User: The target is a DUF1828 domain-containing protein from Catenibacterium.

Target sequence: MLNYQKLLMPYKNFKGEHMIVYAFVHNRSYKLSDQASTITNLIDTYQLDADKKEKISAICYMHDARIRQNEIVMNIDDDELYIKLNEFGKMLVEIENIFTQESAYSQ

Starting nanobody, numbered sequentially along the chain: QLQLVESGGGLVQAGGSMRLSCAASRNVDFSFDGWHRQAPGKQRELVAKIQDGTLNYADSVKGRFTISRDNTKNTVYLQMNSLKVEDTAVYYCAAVPRATLTLYWGQGTQVTVSS

In silico complex, binder last:
């Protein structure tokens, strides 16, 4: 990966750390990636069952994002990077909420 | 059990118009409504979506296709104008209920655009 920007997001993960998103430039498009950090961090603390996998997939699909080996990516075709970056960060928060909010309500 | 049923597909000449419908079997609040298509030998691609009141379109259909929702009929529409041969595909509706975050797909409807 030769050309990328590491972006510190205004959103925090469930551990209280700022989320990091990577923006890769290819020709006239961008790829946003979390470098697999979101799911990897979650499975260190929570169980990833089939129900949660389905919910993660639905959230990704709603935002035109894809999952590949725990990496969450969004391809951007010449759209405003700031707007799509904000959407990507909010999506990662929605994914974490599957685990953190469901655990709080299940008690 | 929630079902999505597409209708409105068929054969149309290039330059023509067609409207697809996607009726949900129950009245639920959806966080996402979308139309996707899959041409032979290609991957399924998003054509249009409604998410939290925001509309988005694939670049290949902007200005020609319009997605809309009729909440009284629990139905999402795709109006397709100025159709091209490359619009030929099986069209699928998809929806995600807000409460369950489960992705549902319709069975698909064939759209064939002849030159």
């Amino acid at each position: 990966m030769l050309n990328y920007q590491k972006l510190l997001m205004p959103y925090k993960n469930f551990k209280g750390e700022h989320m990091i998103v990577y923006a890769f430039v290819h020709n006239r498009s961008y790829k946003l990636s979390d470098q697999a950090s979101t799911i990897t961090n979650l499975i260190d603390t929570y169980q990833l069952d089939a129900d949660k996998k389905e919910k993660i997939s639905a959230i990704c699909y709603m935002h035109d994002a894809r999952i590949r080996q725990n990496e969450i990516v969004m391809n951007i075709d010449d759209d405003e990077l700031y707007i799509k970056l904000n959407e990507f960060g909010k999506m990662l928060v929605e994914i974490e909420n599957i685990f953190t909010q469901e655990s709080a309500y299940s008690q | 059990q929630l079902q999505l049923v597409e209708s409105g597909g068929g054969l149309v000449q290039a330059g023509g118009s067609m409207r697809l419908s996607c009726a949900a079997s129950r009245n639920v609040d959806f966080s996402f409504d979308g139309w996707h298509r899959q041409a032979p030998g290609k991957q399924r691609e998003l054509v249009a979506k409604i998410q939290d009141g925001t509309l988005n379109y694939a670049d290949s259909v902007k200005g020609r296709f319009t997605i809309s929702r009729d909440n009284t009929k629990n139905t999402v529409y795709l109006q397709m104008n100025s159709l091209k041969v490359e619009d030929t595909a099986v069209y699928y509706c998809a929806a995600v209920p807000r409460a369950t975050l489960t992705l549902y797909w319709g069975q698909g409807t064939q759209v064939t655009v002849s030159s």

Advisor: All structures and binding effects here are computed predictions, not measurements.

User: What does F32L in the binder's CDR1 do?

Advisor: Predicted affinity decreases. F32 rests against target M62, whereas the leucine variant cannot be placed reliably on the target. Aromatic rings pair well with methionine, so the smaller leucine may be a poorer partner.

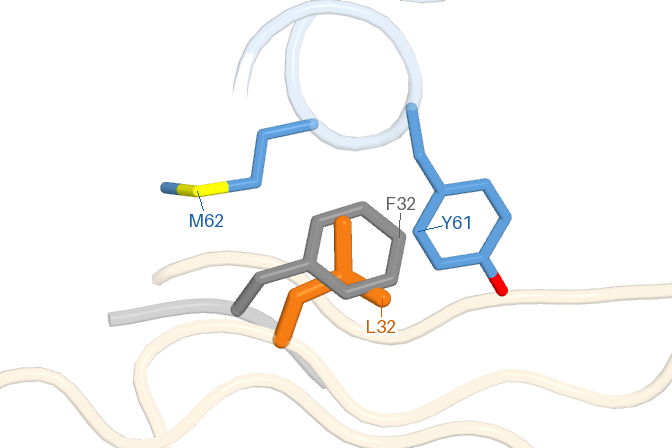
F32L beside target Y61 and M62, with the old side chain gray, the new one orange and target residues blue. Throughout, dashed lines are the polar contacts of just the one model drawn; the text counts only contacts that most of the models share.

User: What about F32M together with L101M in CDR3?

Advisor: The pair lowers predicted affinity. In the starting design, F32 meets target M62 and L101 lies against target K55. With two flexible methionines there is no dependable pose, and their effects cannot be separated.

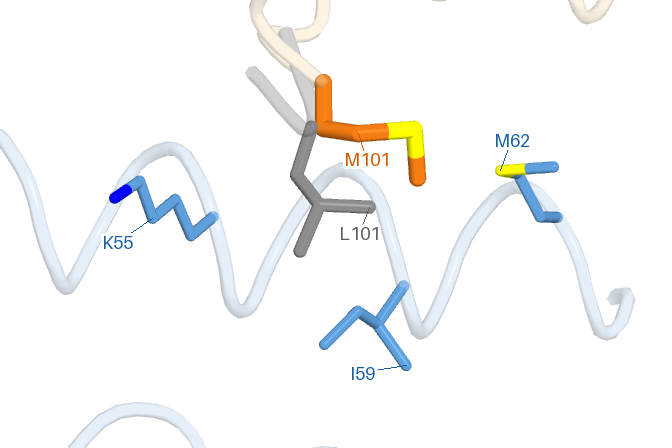
L101M near target K55, I59 and M62.

User: And two tyrosines in CDR3, V96Y and L101Y?

Advisor: Predicted affinity falls. Binder V96 originally fits against target A58 and M62, and L101 against K55. Two large rings might crowd this helical surface, though the variant's placement is too uncertain to confirm that.

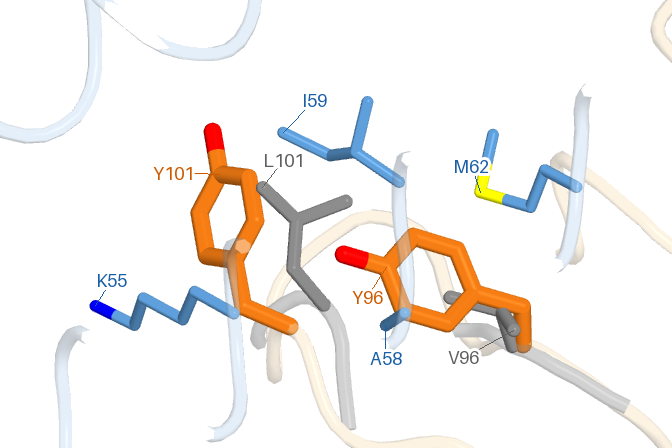
V96Y and L101Y laid onto the earlier pose, with target K55, A58, I59 and M62.

User: How does S31G with F32P fare?

Advisor: It decreases predicted affinity. Binder S31 only grazes target M62 while F32 sits against it, and the variant has no reliable binding geometry. Besides removing the ring, adjacent glycine and proline could reshape CDR1.

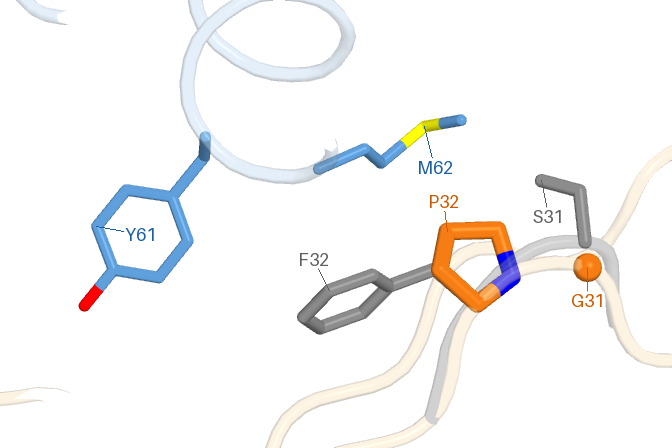
S31G and F32P superimposed on the earlier pose, beside target Y61 and M62.

User: What happens with A99V in CDR3?

Advisor: Predicted affinity is essentially unchanged, so A99 stays. Neither side chain touches the target consistently, which probably leaves the added hydrophobic bulk unused. Binder D59 is no longer near the similarly charged target D77, without evident benefit.

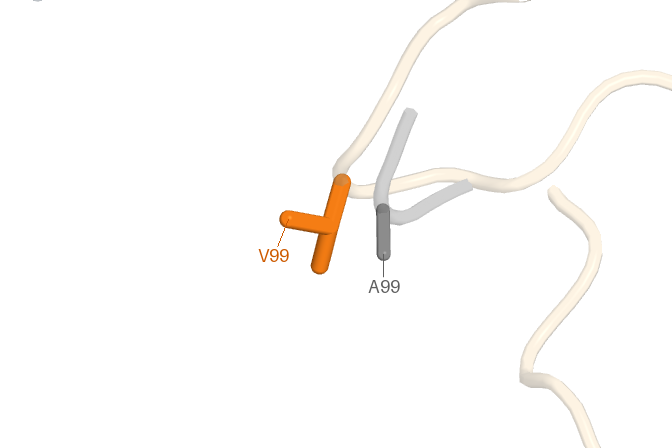
A99V, with no target residue close enough to be drawn.

User: What if S31D accompanies F32L?

Advisor: There is a decrease in predicted affinity. The original residues both reach target M62, the serine only lightly, but the variant gives no trustworthy pose. Adding aspartate does not rescue F32L.

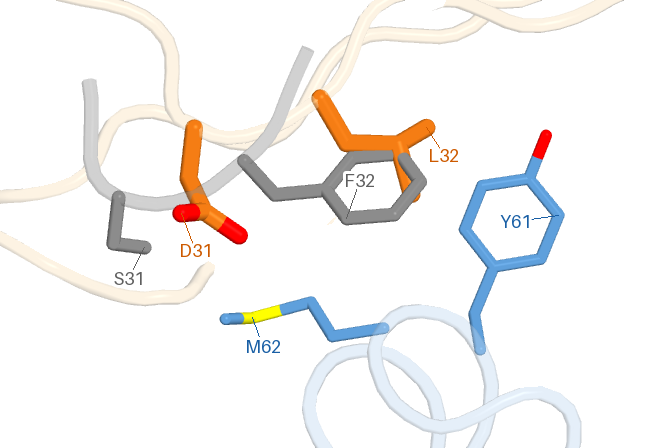
S31D and F32L next to target Y61 and M62.

User: What does F32Y do by itself?

Advisor: Predicted affinity goes down, and the start remains the working design. Tyrosine keeps the ring that meets target M62 and adds only a hydroxyl, yet the pose becomes uncertain. The contacts do not explain why.

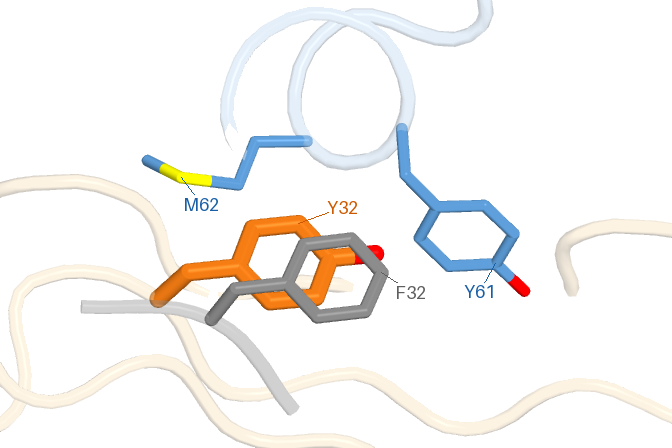
F32Y alongside target Y61 and M62.

User: And F32Y combined with Q51L in CDR2?

Advisor: Predicted affinity increases greatly, and this variant becomes the working design. Y32 lies against target M62 as phenylalanine does. Binder Q51 touches M62 and hydrogen-bonds to target H63, while L51 nestles against both. Elsewhere, binder K49 gains a salt bridge to target E87, and binder H36 loses its hydrogen bond to target Y61.

Since F32Y alone is unfavorable, Q51L makes the difference in this background, plausibly because a nonpolar side chain better covers the methionine and the histidine ring. Whether L51 needs Y32 is untested.

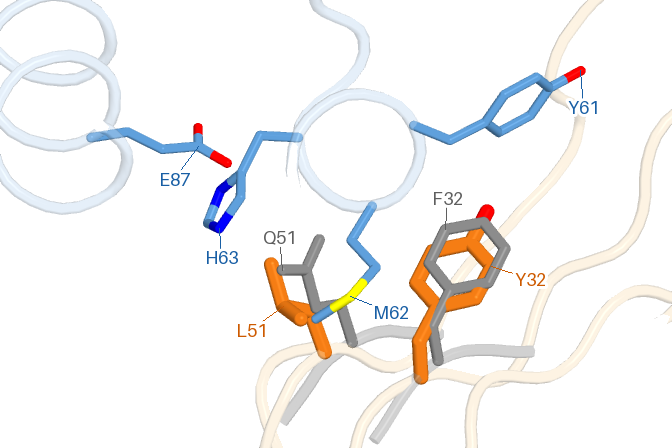
Q51L and F32Y among target Y61, M62, H63 and E87.

User: From there, what do S31P and V96I do?

Advisor: They reduce predicted affinity. P31 brushes target M62 much as serine does, and I96 reaches target A58 as well as M62. Binder Y32 gains contact with target Y61, binder H36 regains its hydrogen bond to it, and binder L101 meets target I59. These added contacts do not account for the decrease.

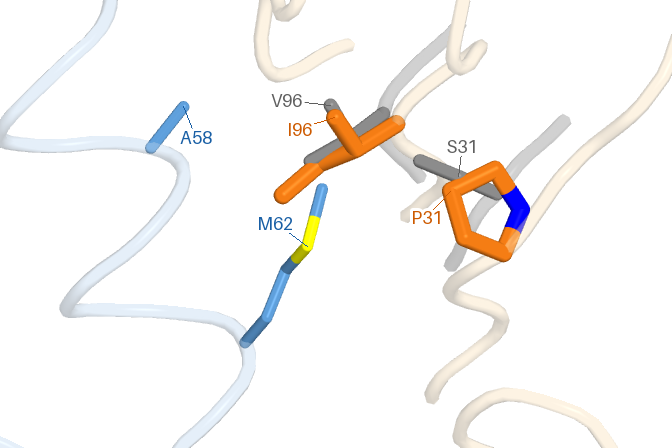
V96I and S31P near target A58 and M62.

User: How about S31R?

Advisor: Predicted affinity rises, so R31 joins the working design. Where serine hardly reaches target M62, arginine lies along it and forms a salt bridge with target E94. Its long stem and positive tip seem to suit a nonpolar patch with an acid nearby, even though the bridge from binder K49 to target E87 is lost.

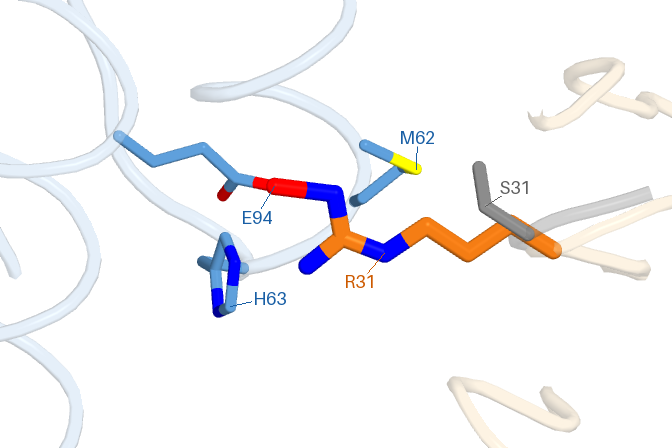
S31R with target M62, H63 and E94.

User: What is the effect of L101E?

Advisor: The substitution decreases predicted affinity. Leucine rests against target K55, but glutamate only skims target K55, A58, I59 and I98. No salt bridge to the lysine appears, so the charge may sit uncompensated among mostly nonpolar neighbors.

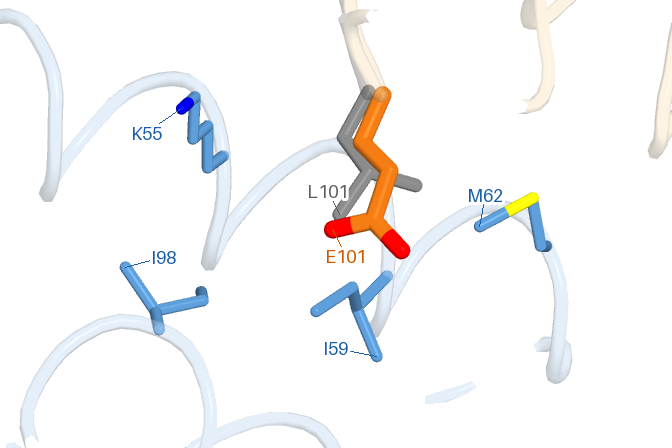
L101E near target K55, I59, M62 and I98.

User: And A99P?

Advisor: Predicted affinity declines. Alanine has no lasting contact, while proline lightly touches target A104, Y105 and S106. Binder L46 and L101 gain contacts with target D64 and Y105, respectively, but binder K49 loses a salt bridge to D64. That loss, or proline's constraint on CDR3, could outweigh the gains.

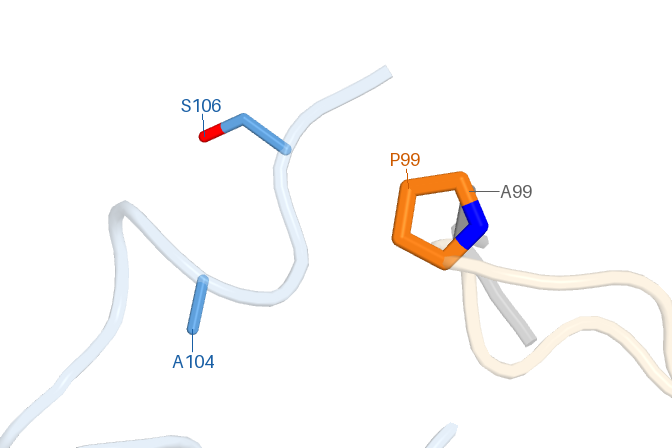
A99P beside target A104 and S106.

User: What do L101T and T102K do together?

Advisor: They increase predicted affinity, and both enter the working design. T101 keeps leucine's contact with target K55 and adds I59. Binder T102 has no consistent partner, whereas K102 just reaches target E54 and A58. Compact, branched threonine may fit the helix better, and lysine may benefit from the nearby acid, but neither substitution is tested alone.

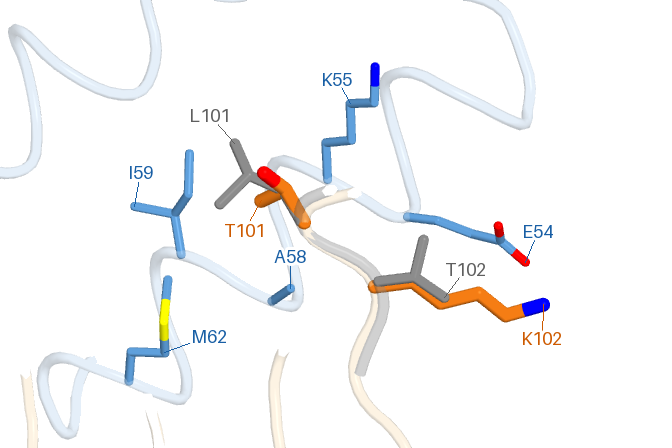
L101T and T102K with target E54, K55, A58, I59 and M62.

User: What about R31P with D52S in CDR2?

Advisor: Predicted affinity drops sharply. Proline removes the side chain that engages target M62 and E94, and no reliable pose emerges. Losing arginine is a plausible cause, although binder D52 could support its loop despite having no stable target contact.

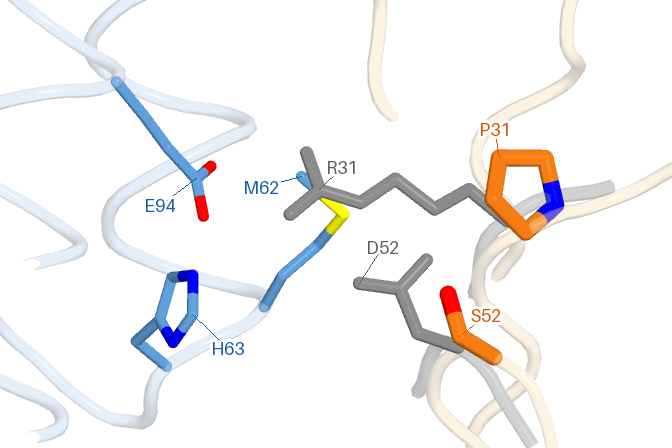
R31P and D52S laid onto the earlier pose, with target M62, H63 and E94.

User: How do T101Y and L103Y in CDR3 compare with the working design?

Advisor: They bring a large decrease in predicted affinity. Y101 retains the contacts with target K55 and I59, and also touches and hydrogen-bonds to E94. Y103 keeps leucine's contact with target Y61 and adds A58. The contacts alone do not explain the loss; perhaps two large rings are difficult to accommodate here.

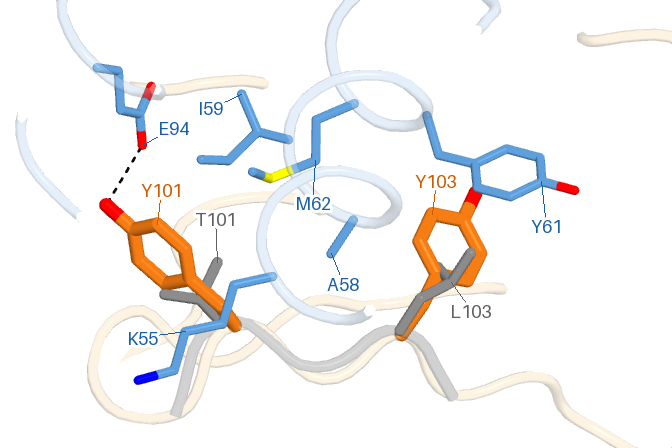
T101Y and L103Y among target K55, A58, I59, Y61, M62 and E94.

User: What does K102R do?

Advisor: Predicted affinity stays about level, and the working design keeps K102. Lysine only grazes target E54 and A58, while arginine forms salt bridges with target D51 and E54. Such bridges may yield little net gain if the charges are already well solvated by water.

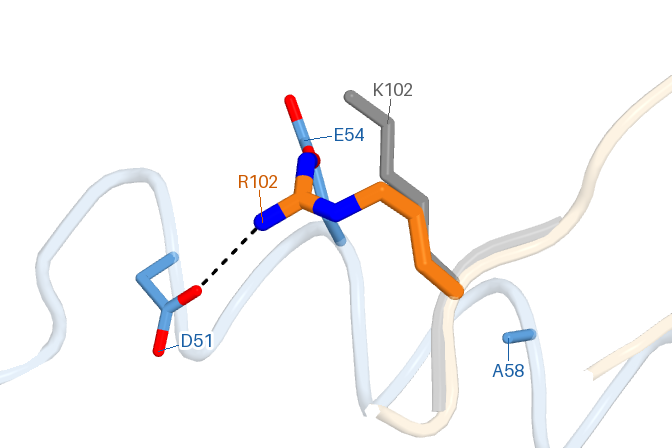
K102R near target D51, E54 and A58.

User: And R31P paired with D33S in CDR1?

Advisor: Predicted affinity decreases steeply. P31 loses arginine's contacts with target M62 and E94, while S33 brushes target Y61, where aspartate has no regular contact. The binder also shifts: its K49 hydrogen bond moves from the backbone of target M62 to that of Y61, and K49 now leans on Y61. The backbone of binder G34 hydrogen-bonds to Y61 too, and binder L51 leaves target H63. Both R31P variants fare poorly, suggesting that arginine matters, though neither isolates it.

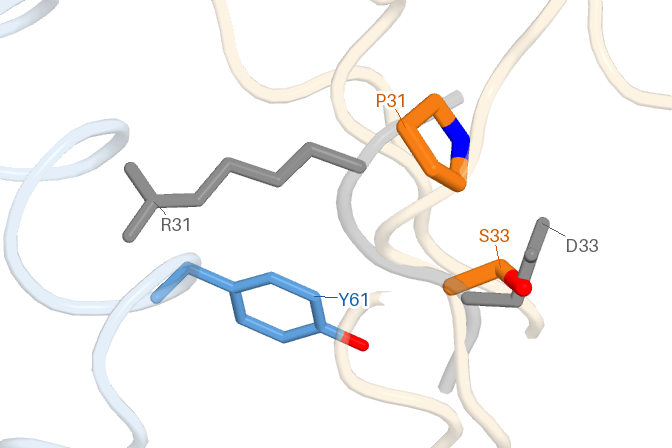
R31P and D33S beside target Y61, with the old binder laid onto the new pose.

User: What happens with L51W?

Advisor: A large fall in predicted affinity follows. Leucine touches target M62 and H63; tryptophan keeps H63 and reaches E87 but gives up M62. Its broad ring may be too large to settle where leucine fits.

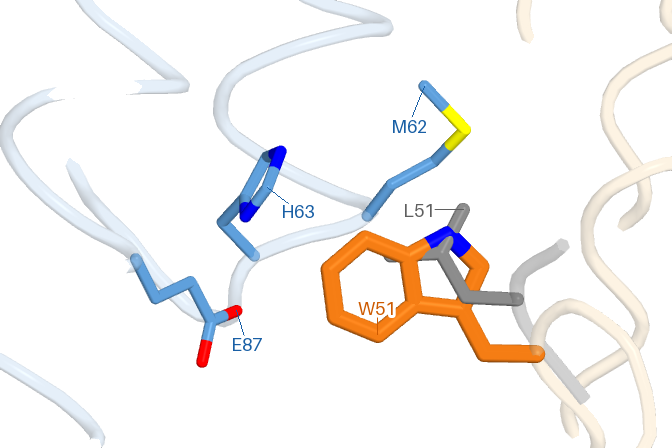
L51W with target M62, H63 and E87.

User: How does R31Y fare?

Advisor: Predicted affinity decreases markedly. Tyrosine still lies against target M62 and touches E94, but a hydrogen bond replaces the salt bridge. This single substitution suggests that arginine's charge, and perhaps its flexibility, provides something a neutral ring cannot.

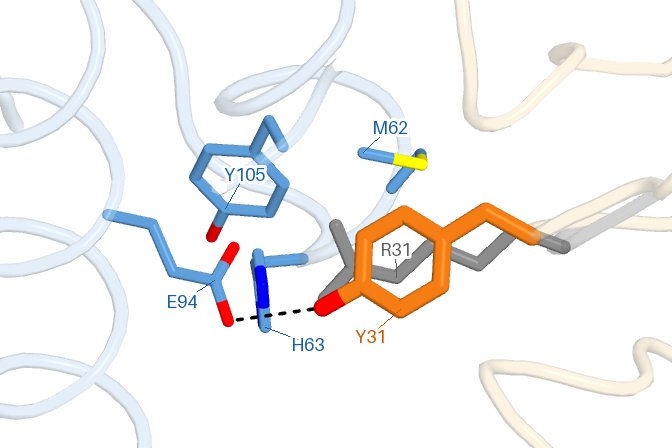
R31Y near target M62, H63, E94 and Y105.

User: Which design comes out best overall?

Advisor: The one carrying S31R, F32Y, Q51L, L101T and T102K. Its predicted affinity is far higher than the start's, and its interface is modeled with confidence.

Final sequence: QLQLVESGGGLVQAGGSMRLSCAASRNVDFRYDGWHRQAPGKQRELVAKILDGTLNYADSVKGRFTISRDNTKNTVYLQMNSLKVEDTAVYYCAAVPRATTKLYWGQGTQVTVSS

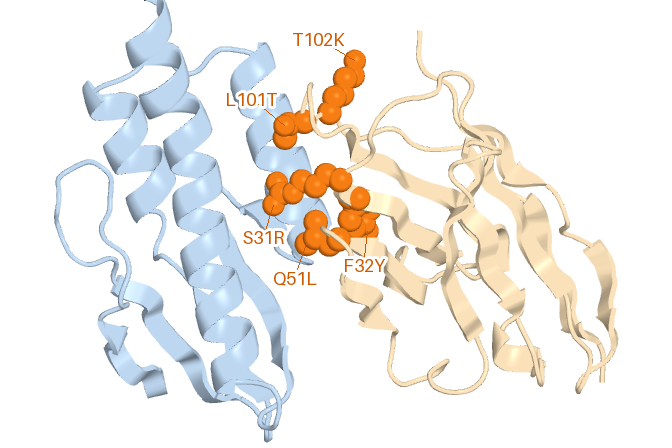
The whole final complex, with the target pale blue, the binder pale orange and side chains that differ from the start as orange spheres.

User: What does this target want from a binder?

Advisor: The predictions favor surrounding target M62 with binder R31, Y32, L51 and V96. They prefer a long, positive side chain at 31 that reaches target E94, and a medium-sized nonpolar one at 51 that spans M62 and H63. An aromatic ring appears best at 32, with tyrosine favored only alongside L51.

Around that center, binder H36, L103 and W105 contact target Y61, while binder K49 hydrogen-bonds to the M62 backbone and pairs with target D64, although no variant tests these individually. Along the target helix bearing E54, K55 and I59, the favored combination is compact threonine at 101 with a positive residue at 102.

The predictions argue against tryptophan at 51, glutamate at 101, replacing R31, and the tested loop prolines and paired CDR3 tyrosines. Extra contacts alone do not reliably raise predicted affinity; matching size and charge to each site appears to matter more.